Editing an antibody Fv against a Dyella DUF2281 protein

The target is a DUF2281 domain-containing protein from Dyella: MDQDALYTKAVRLREILNDLSPSSEAAQTLLAAIGPLLERAISREVSAPLERHMPGGHMVWVEESLRDFPELEEAYAQFQNEILGGR

The starting Fv, with its heavy chain (HC) and light chain (LC), is: VH: EVQLVQSGAEVKKPGASVKVSCKASGYTFTSYYMYWVRQAPGQGLEWIGEIRPSTGLTNFNEKFKSRATLTVDTSTSTAYLELSSLRSEDTAVYYCARLSKDDYWGQGTLVTVSS VL: DIQMTQSPSSLSASVGDRVTITCKASQNIIKFLAWFQQKPGKAPKGLIYSASKLFSGVPSRFSGSGSGTDFTLTISSLQPEDFATYYCQQVFEGPYTFGQGTKVEIK

Modelled complex:
């Protein structure tokens, strides 16, 4: 797990979710679910790869209102891959 | 029409491997994640993992991570599940599914593991 | 892993009955909950996602409610084609675990 890559990917995902939240209830719900993990990653407080999959992934893939934003899906996948140790 | 057509039933011995295919048609294969779920006889459903066909990025149930491989061939619109080091408790029907608010499932592939 | 517990494990009902199935999560999953229907020898079919939203083509007699840990699937007037096994699935955090199923049988 690369801490600089994790930080960058966490910041990117938070930016996208913050941009979408004013107009998307689904984005607000997703941010509520993963926001604490994003803040830990940004604060460099994630010391080891996550042993469990992070919350909210299914919503990104099945909610049609979120599928209209492919940059969100990509940012989510990138952050998830990094925090699981690149596996 | 959207279809997911899976490969046929398999009989394997403990310690062997199996590779199940799932051929997709009727939609843009790379635009949707593919799920894999299994169901042992008389039992409930168990999520195995998922793959993003456009990148090959995967997420696994940790229970399967050391033994399962998910791949895609975008040129044939086909997803694959390979499970190695088979045990009798791996006897199940294996399903692929494309999930969005319209869900589609393959017909299932029975894998039987017996000595 | 998040454990999903369904109640009841089985029930008998008549056509026209209102049927209620519950699903309890071992931790808060907000509304990251789906419901599926499965008939013998067939693949599952999605009914409800995000706790209360209908999958496309699902009849309006199906409804879902709940958030947090307690969720309910309701069939307002049971039809002959609704005799099946029903599963909830949490999709909050991997592994995306299913409940044990509820079999709905004809009375």
């Amino acid at each position: 797990m690369d801490q600089d890559a994790l930080y960058t990917k966490a910041v990117r995902l938070r930016e996208i979710l913050n941009d979408l939240s004013p107009s998307s209830e689904a984005a607000q719900t997703l941010l509520a679910a993963i926001g604490p993990l994003l803040e830990r990653a940004i604060s460099r407080e994630v010391s080891a790869p996550l042993e469990r999959h992070m919350p909210g992934g299914h919503m990104v893939w099945v909610e049609e209102s979120l599928r209209d934003f492919p940059e969100l899906e990509e940012a989510y996948a990138q952050f998830q891959n990094e925090i699981l140790g690149g596996r | 029409e959207v279809q997911l057509v899976q490969s046929g039933a398999e009989v394997k011995k403990p310690g062997a491997s199996v590779k199940v295919s799932c051929k997709a048609s009727g939609y843009t294969f790379t635009s949707y994640y593919m799920y894999w779920v299994r169901q042992a006889p008389g039992q409930g459903l168990e999520w195995i993992g998922e793959i993003r066909p456009s990148t090959g990025l995967t997420n696994f149930n940790e229970k399967f991570k050391s033994r399962a491989t998910l791949t895609v061939d975008t040129s044939t619109s086909t997803a694959y599940l390979e499970l190695s080091s088979l045990r009798s408790e791996d006897t199940a029907v294996y399903y692929c599914a494309r999930l969005s608010k319209d869900d589609y499932w393959g017909q299932g592939t029975l894998v039987t593991v017996s000595s | 892993d998040i454990q999903m517990t369904q109640s009841p494990s089985s029930l008998s009902a008549s056509v026209g009955d209102r049927v209620t199935i519950t699903c309890k999560a071992s931790q808060n999953i907000i509304k990251f909950l789906a419901w599926f229907q499965q008939k013998p020898g067939k693949a599952p079919k999605g009914l409800i996602y995000s706790a209360s939203k209908l999958f496309s083509g699902v009849p309006s007699r199906f409804s879902g409610s709940g958030s947090g840990t307690d969720f309910t699937l309701t069939i307002s007037s049971l039809q002959p084609e609704d005799f099946a096994t029903y599963y909830c699935q949490q999709v909050f955090e991997g592994p995306y675990t299913f409940g044990q199923g509820t079999k709905v049988e004809i009375k």

The site spans helices and loops around the target's His58, Trp61 and Val62, with Glu63, Glu64, Arg67 and Glu73 nearby. Binder residues are marked HC or LC and numbered sequentially along each chain; unmarked residues are the target's. All structures and binding outcomes here are computed, not measured. Each mutant is made from, and compared with, the best design so far, called the parent sequence.

How does the HC S31D mutant compare with the parent sequence? It is predicted to bind about equally well. This CDR-H1 position hydrogen-bonds to Arg67 through its backbone, which serine and aspartate both supply. HC Tyr32 gains a hydrogen bond to Arg67 and LC Tyr49 settles against Val62, without evident benefit. HC Ser31 stays.

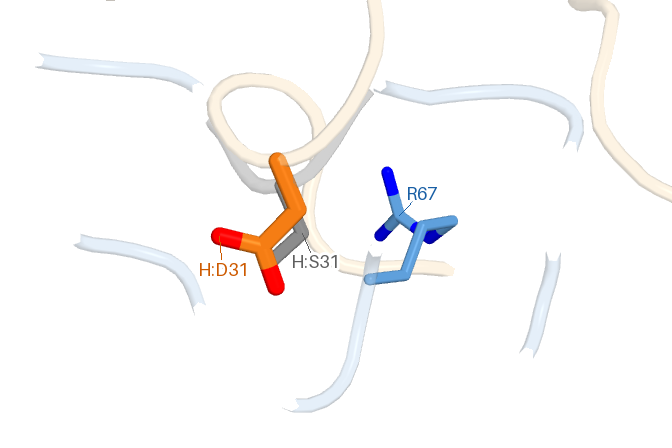
HC S31D beside Arg67, with the old side chain gray, the new one orange and the target's residues blue. Dashes in these pictures mark polar contacts in a single prediction; the text counts only contacts that most of the models share.

Is the LC F92V mutant a stronger binder than the parent sequence, or a weaker one? A weaker one, in the prediction. LC Phe92, in CDR-L3, rests against Ala33 and Pro55 and makes a backbone-to-backbone hydrogen bond with Gly56. Valine yields no reliable pose, so its contacts are unknown, but a short side chain branched near the backbone may fit this spot poorly. The edit is dropped.

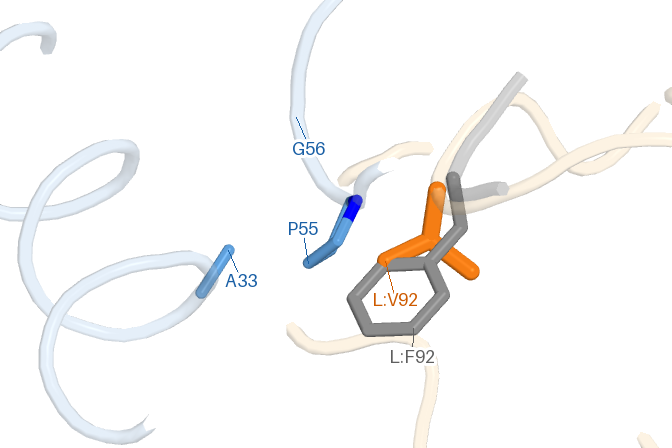
LC F92V near Ala33, Pro55 and Gly56.

Would HC L99Y and K101S, together with LC F92L and G94S, change binding? Yes, the mutant is predicted to bind more strongly. In CDR-H3, HC Leu99 only grazes His58, Trp61 and Val62, whereas the larger tyrosine packs against His58 and Val62. HC Lys101 leans on Glu64; serine hydrogen-bonds to it and adds a backbone bond with Val62.

LC Leu92 gives up Ala33 but keeps Pro55 and the Gly56 bond. LC Ser94 makes a backbone hydrogen bond to the target's Arg52, which glycine only brushes, and HC Leu57 now meets His53. The gain belongs to the set, and all four edits enter the parent sequence.

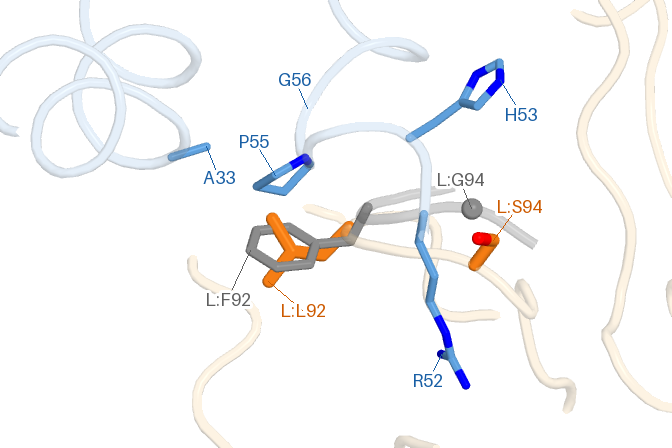
LC F92L and G94S with Ala33, Arg52, His53, Pro55 and Gly56.

True or false: HC Y33L and R52Y with LC F32H and Y49I weaken binding. True, predicted binding is far weaker, and no dependable pose emerges. In the parent sequence, HC Tyr33 lies on Trp61, HC Arg52 forms a salt bridge with Glu73, and framework residue LC Tyr49 touches Val62. LC Phe32 covers Thr29, Ala33, Gly56 and Met59, a patch that a smaller, more polar histidine may suit less well. No single edit can be blamed, and none is kept.

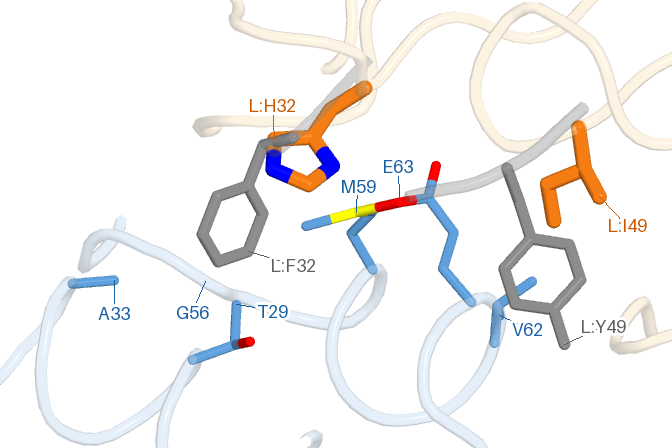
LC F32H and Y49I with Thr29, Ala33, Gly56, Met59, Val62 and Glu63.

Describe how the LC P95V mutant binds relative to the parent sequence. Its modelled binding is much the same. Proline and valine at this CDR-L3 position both just skim the target's Arg52, so there is probably little to gain or lose. LC Pro95 remains.

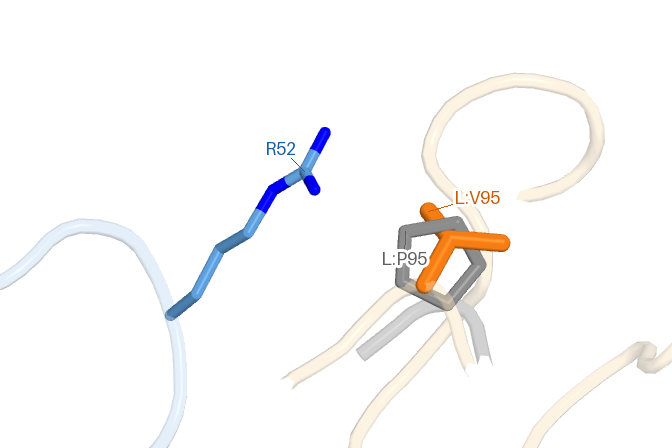
LC P95V beside the target's Arg52.

Which better describes the HC Y33K mutant, stronger or weaker? Much stronger, by prediction. Lysine at this CDR-H1 position packs on Trp61, as tyrosine does. Elsewhere, LC Tyr49 reaches Glu63, LC Glu93 forms a salt bridge with the target's Arg52, and HC Tyr35 loses its packing on His58. A positive charge could pair favorably with the tryptophan ring and suit the acidic neighborhood, although the contacts do not establish this. HC Lys33 joins the parent sequence.

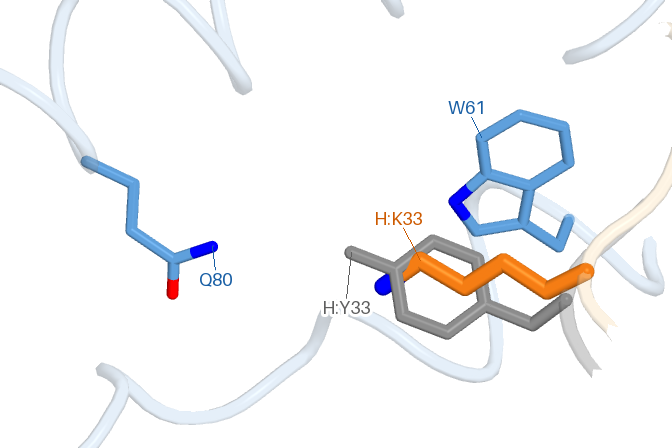
HC Y33K with Trp61 and Gln80.

Would HC M34I make the Fv bind any differently? No, essentially no change is predicted. Although it neighbors HC Lys33, neither methionine nor isoleucine here holds a lasting contact with the target. This position usually faces into the antibody's core, where one hydrophobic residue can often replace another. HC Met34 stays.

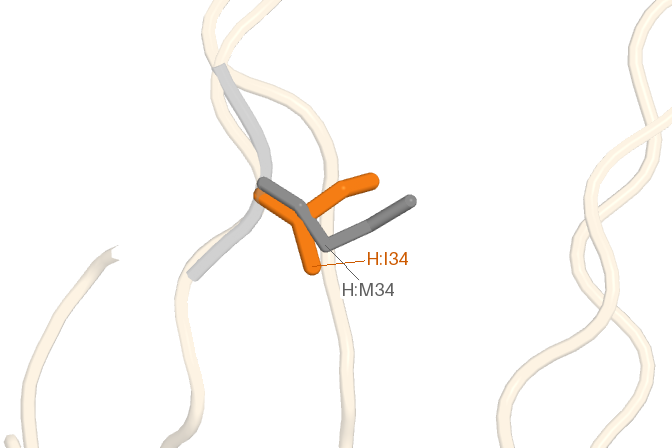
HC M34I, with no target residue close enough to draw.

True or false: HC S100D with LC F32W, S50R and L92I makes a weaker binder. True, and the predicted loss is large, leaving no trustworthy pose. HC Ser100 only brushes Trp61 and Val62, but aspartate would bring negative charge near Glu64. Tryptophan may crowd the patch under LC Phe32, arginine replaces the small LC Ser50 that hydrogen-bonds to Glu63, and isoleucine at LC 92 branches early, like valine. Any of these could contribute, and all are discarded.

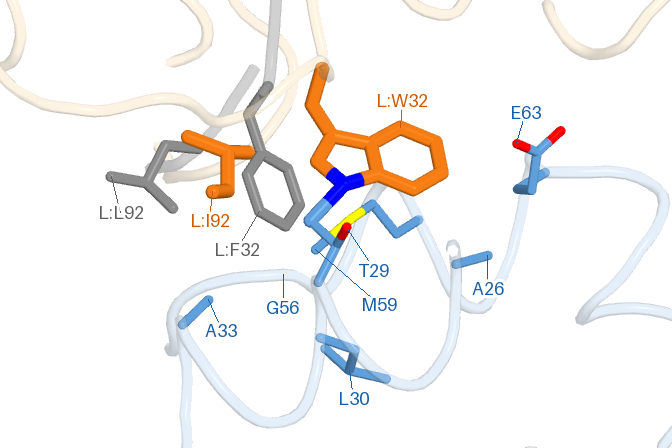
LC F32W and L92I with Ala26, Thr29, Leu30, Ala33, Gly56, Met59 and Glu63.

How does the LC Y96A mutant fare against the parent sequence? It is predicted to bind far more weakly. LC Tyr96, in CDR-L3, packs against His58, and with alanine the complex cannot be placed with confidence. The ring probably supports His58, and may also brace the junction of the two antibody chains. The tyrosine is retained.

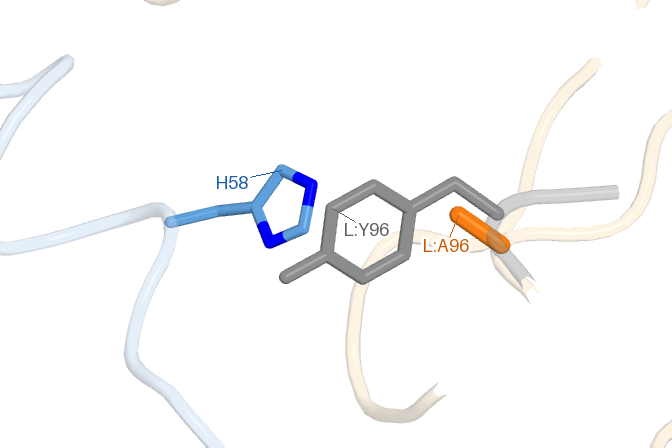
LC Y96A beside His58.

Is the HC S101K mutant the stronger binder or the weaker? The weaker, as computed. Restoring lysine trades serine's hydrogen bonds with Glu64 and the Val62 backbone for simple packing on Glu64. Opposite charges look attractive, but no salt bridge appears. This isolates one of the earlier combined edits and suggests that the small hydroxyl side chain fits better. HC Ser101 stays.

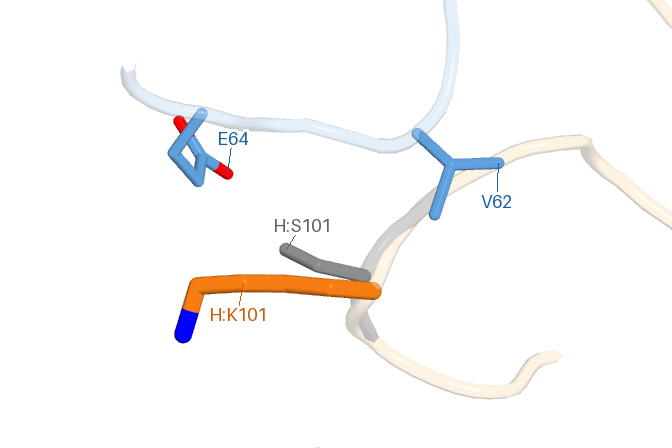
HC S101K with Val62 and Glu64.

Would HC K33E alter binding? Yes, it is expected to weaken it greatly. Glutamate still packs on Trp61. HC Tyr35 regains His58, LC Lys53 loses its packing on Glu63, and HC Asp102 no longer sits close to the like-charged Glu64. Since tyrosine, lysine and glutamate all touch Trp61, lysine's advantage probably comes from its charge. The edit is rejected.

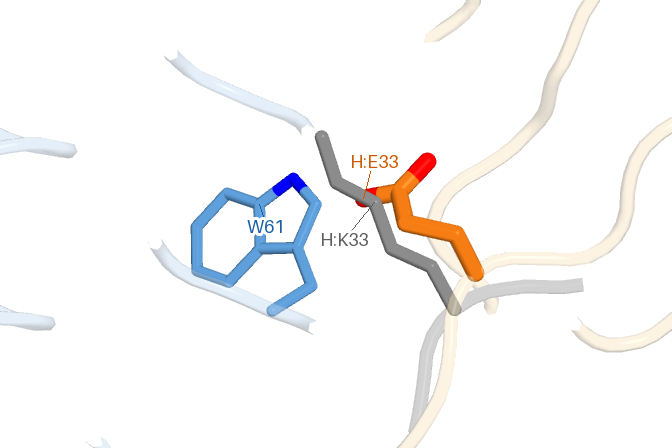
HC K33E beside Trp61.

True or false: HC S31L weakens binding. False; predicted binding barely shifts. Leucine keeps the backbone hydrogen bond to Arg67, as aspartate does. Polar, acidic and hydrophobic residues all perform alike here, which suggests that the side chain matters little. The parent sequence is unchanged.

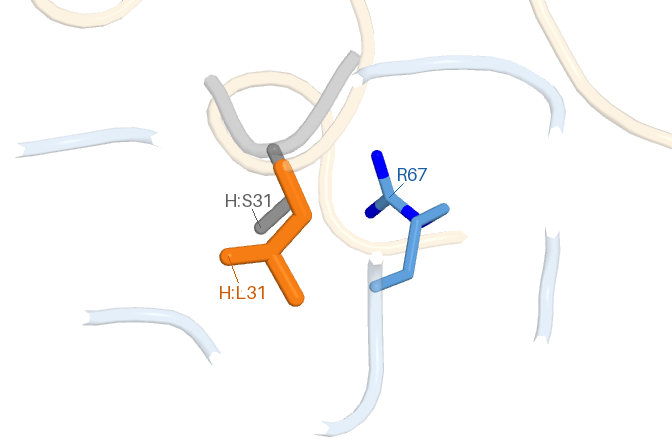
HC S31L beside Arg67.

Describe the binding of the HC R52K mutant relative to the parent sequence. It is predicted to be tighter. In CDR-H2, arginine and lysine both pack on Trp61 and form a salt bridge with Glu73, so the direct contacts do not explain the gain. HC Asp102 is no longer close to Glu64, which may ease repulsion, though the same change does not rescue HC K33E. HC Lys52 is carried forward.

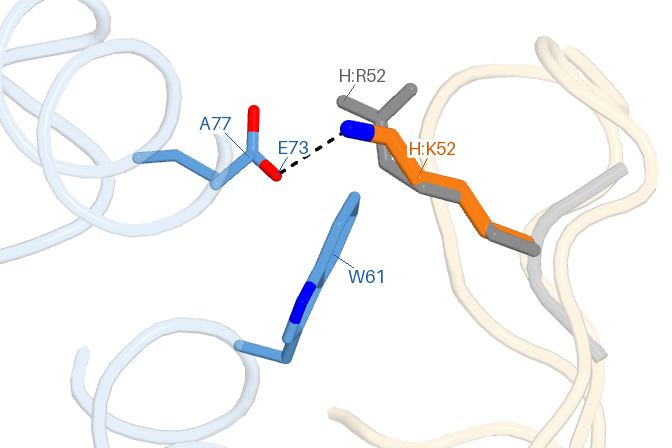
HC R52K with Trp61, Glu73 and Ala77.

Do HC L57S, Y99F and D103A with LC V91T give a stronger binder or a weaker one? A weaker one, according to the model. HC Phe99 keeps His58 but loses tyrosine's contact with Val62. HC Ser57 loses leucine's faint touch on Arg87, and HC 103 has no regular target contact either way. LC Thr91 packs on His58 as valine does, while HC Tyr35 gains packing and a hydrogen bond there. Losing Val62 is a plausible cause, but it is not isolated. None of the edits is kept.

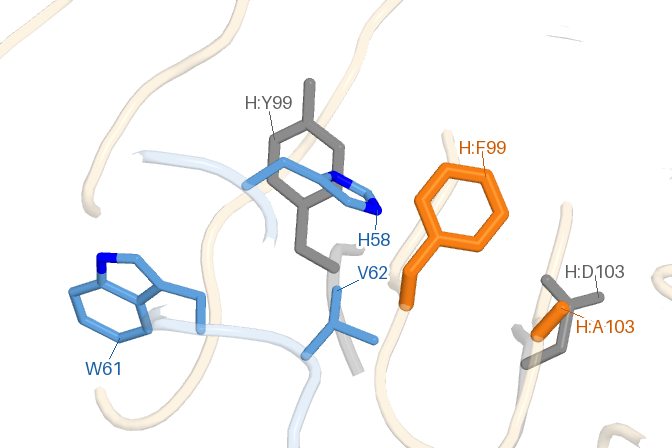
HC Y99F and D103A with His58, Trp61 and Val62.

Would HC K33Y, K52Y, Y99L and S101K together change binding? Yes, the mutant is predicted to bind far more weakly. Both new tyrosines pack on Trp61, but two positive charges and the Glu73 salt bridge disappear. HC Leu99 loses His58 and hardly reaches Val62, and HC Lys101 packs on Glu64 without serine's hydrogen bond. New hydrogen bonds from HC Tyr35 to His58 and from the HC Thr58 backbone to His53 do not compensate. The result agrees with the single edits at HC 33 and 101, and the set is dropped.

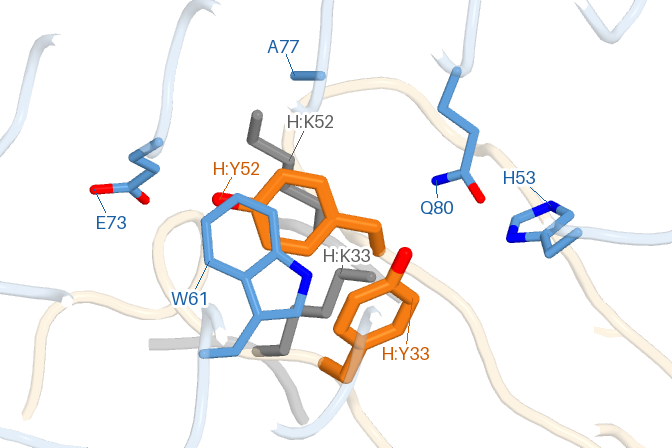
HC K52Y and K33Y with His53, Trp61, Glu73, Ala77 and Gln80.

True or false: HC S100Y makes the Fv a weaker binder. True, much weaker in the prediction. Serine in this CDR-H3 position scarcely meets Trp61 and Val62, whereas tyrosine packs against both, reaches Glu64 and Arg67, and hydrogen-bonds to Arg67. Yet LC Tyr49 loses its packing on Val62, and LC Lys53 its packing on Glu63. The bulky ring may push this loop of the target away from the light chain. HC Ser100 stays.

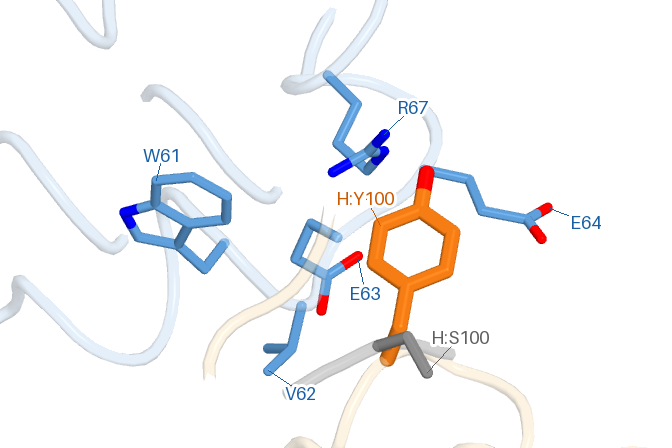
HC S100Y with Trp61, Val62, Glu63, Glu64 and Arg67.

The best design carries HC Y33K, R52K, L99Y and K101S with LC F92L and G94S. It has a confidently modelled interface and is predicted to bind far better than the starting Fv. Its sequence is: VH: EVQLVQSGAEVKKPGASVKVSCKASGYTFTSYKMYWVRQAPGQGLEWIGEIKPSTGLTNFNEKFKSRATLTVDTSTSTAYLELSSLRSEDTAVYYCARYSSDDYWGQGTLVTVSS VL: DIQMTQSPSSLSASVGDRVTITCKASQNIIKFLAWFQQKPGKAPKGLIYSASKLFSGVPSRFSGSGSGTDFTLTISSLQPEDFATYYCQQVLESPYTFGQGTKVEIK

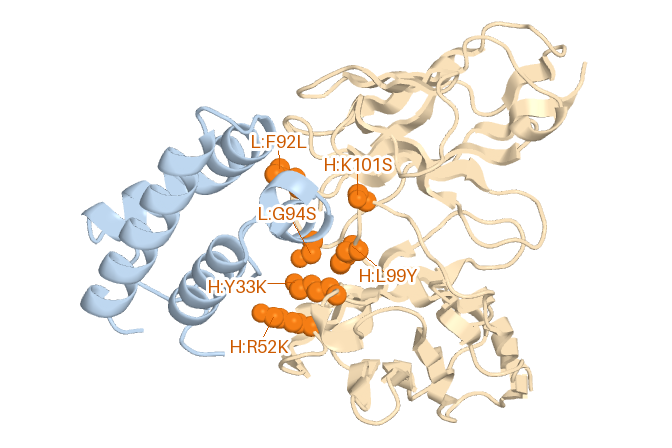
The whole final complex, with the target pale blue, the binder pale orange and the side chains that differ from the start as orange spheres.

For this target, the predictions favor lysines at HC 33 and 52, both against Trp61, with the latter bridging to Glu73. They favor tyrosine at LC 96 against His58, and serines at HC 100 and 101, the latter hydrogen-bonding to Glu64. Less certain, because they rest on combined edits, are HC Tyr99 across His58 and Val62, LC Phe32 over the Thr29 and Met59 patch, LC Leu92 by Pro55 and Gly56, LC Ser94 by the target's Arg52, and LC Ser50 at Glu63. HC 31, HC 34 and LC 95 tolerate the substitutions tried. The predictions argue against an acid at HC 33, a bulky ring at HC 100, lysine at HC 101, valine at LC 92 and removal of the ring at LC 96.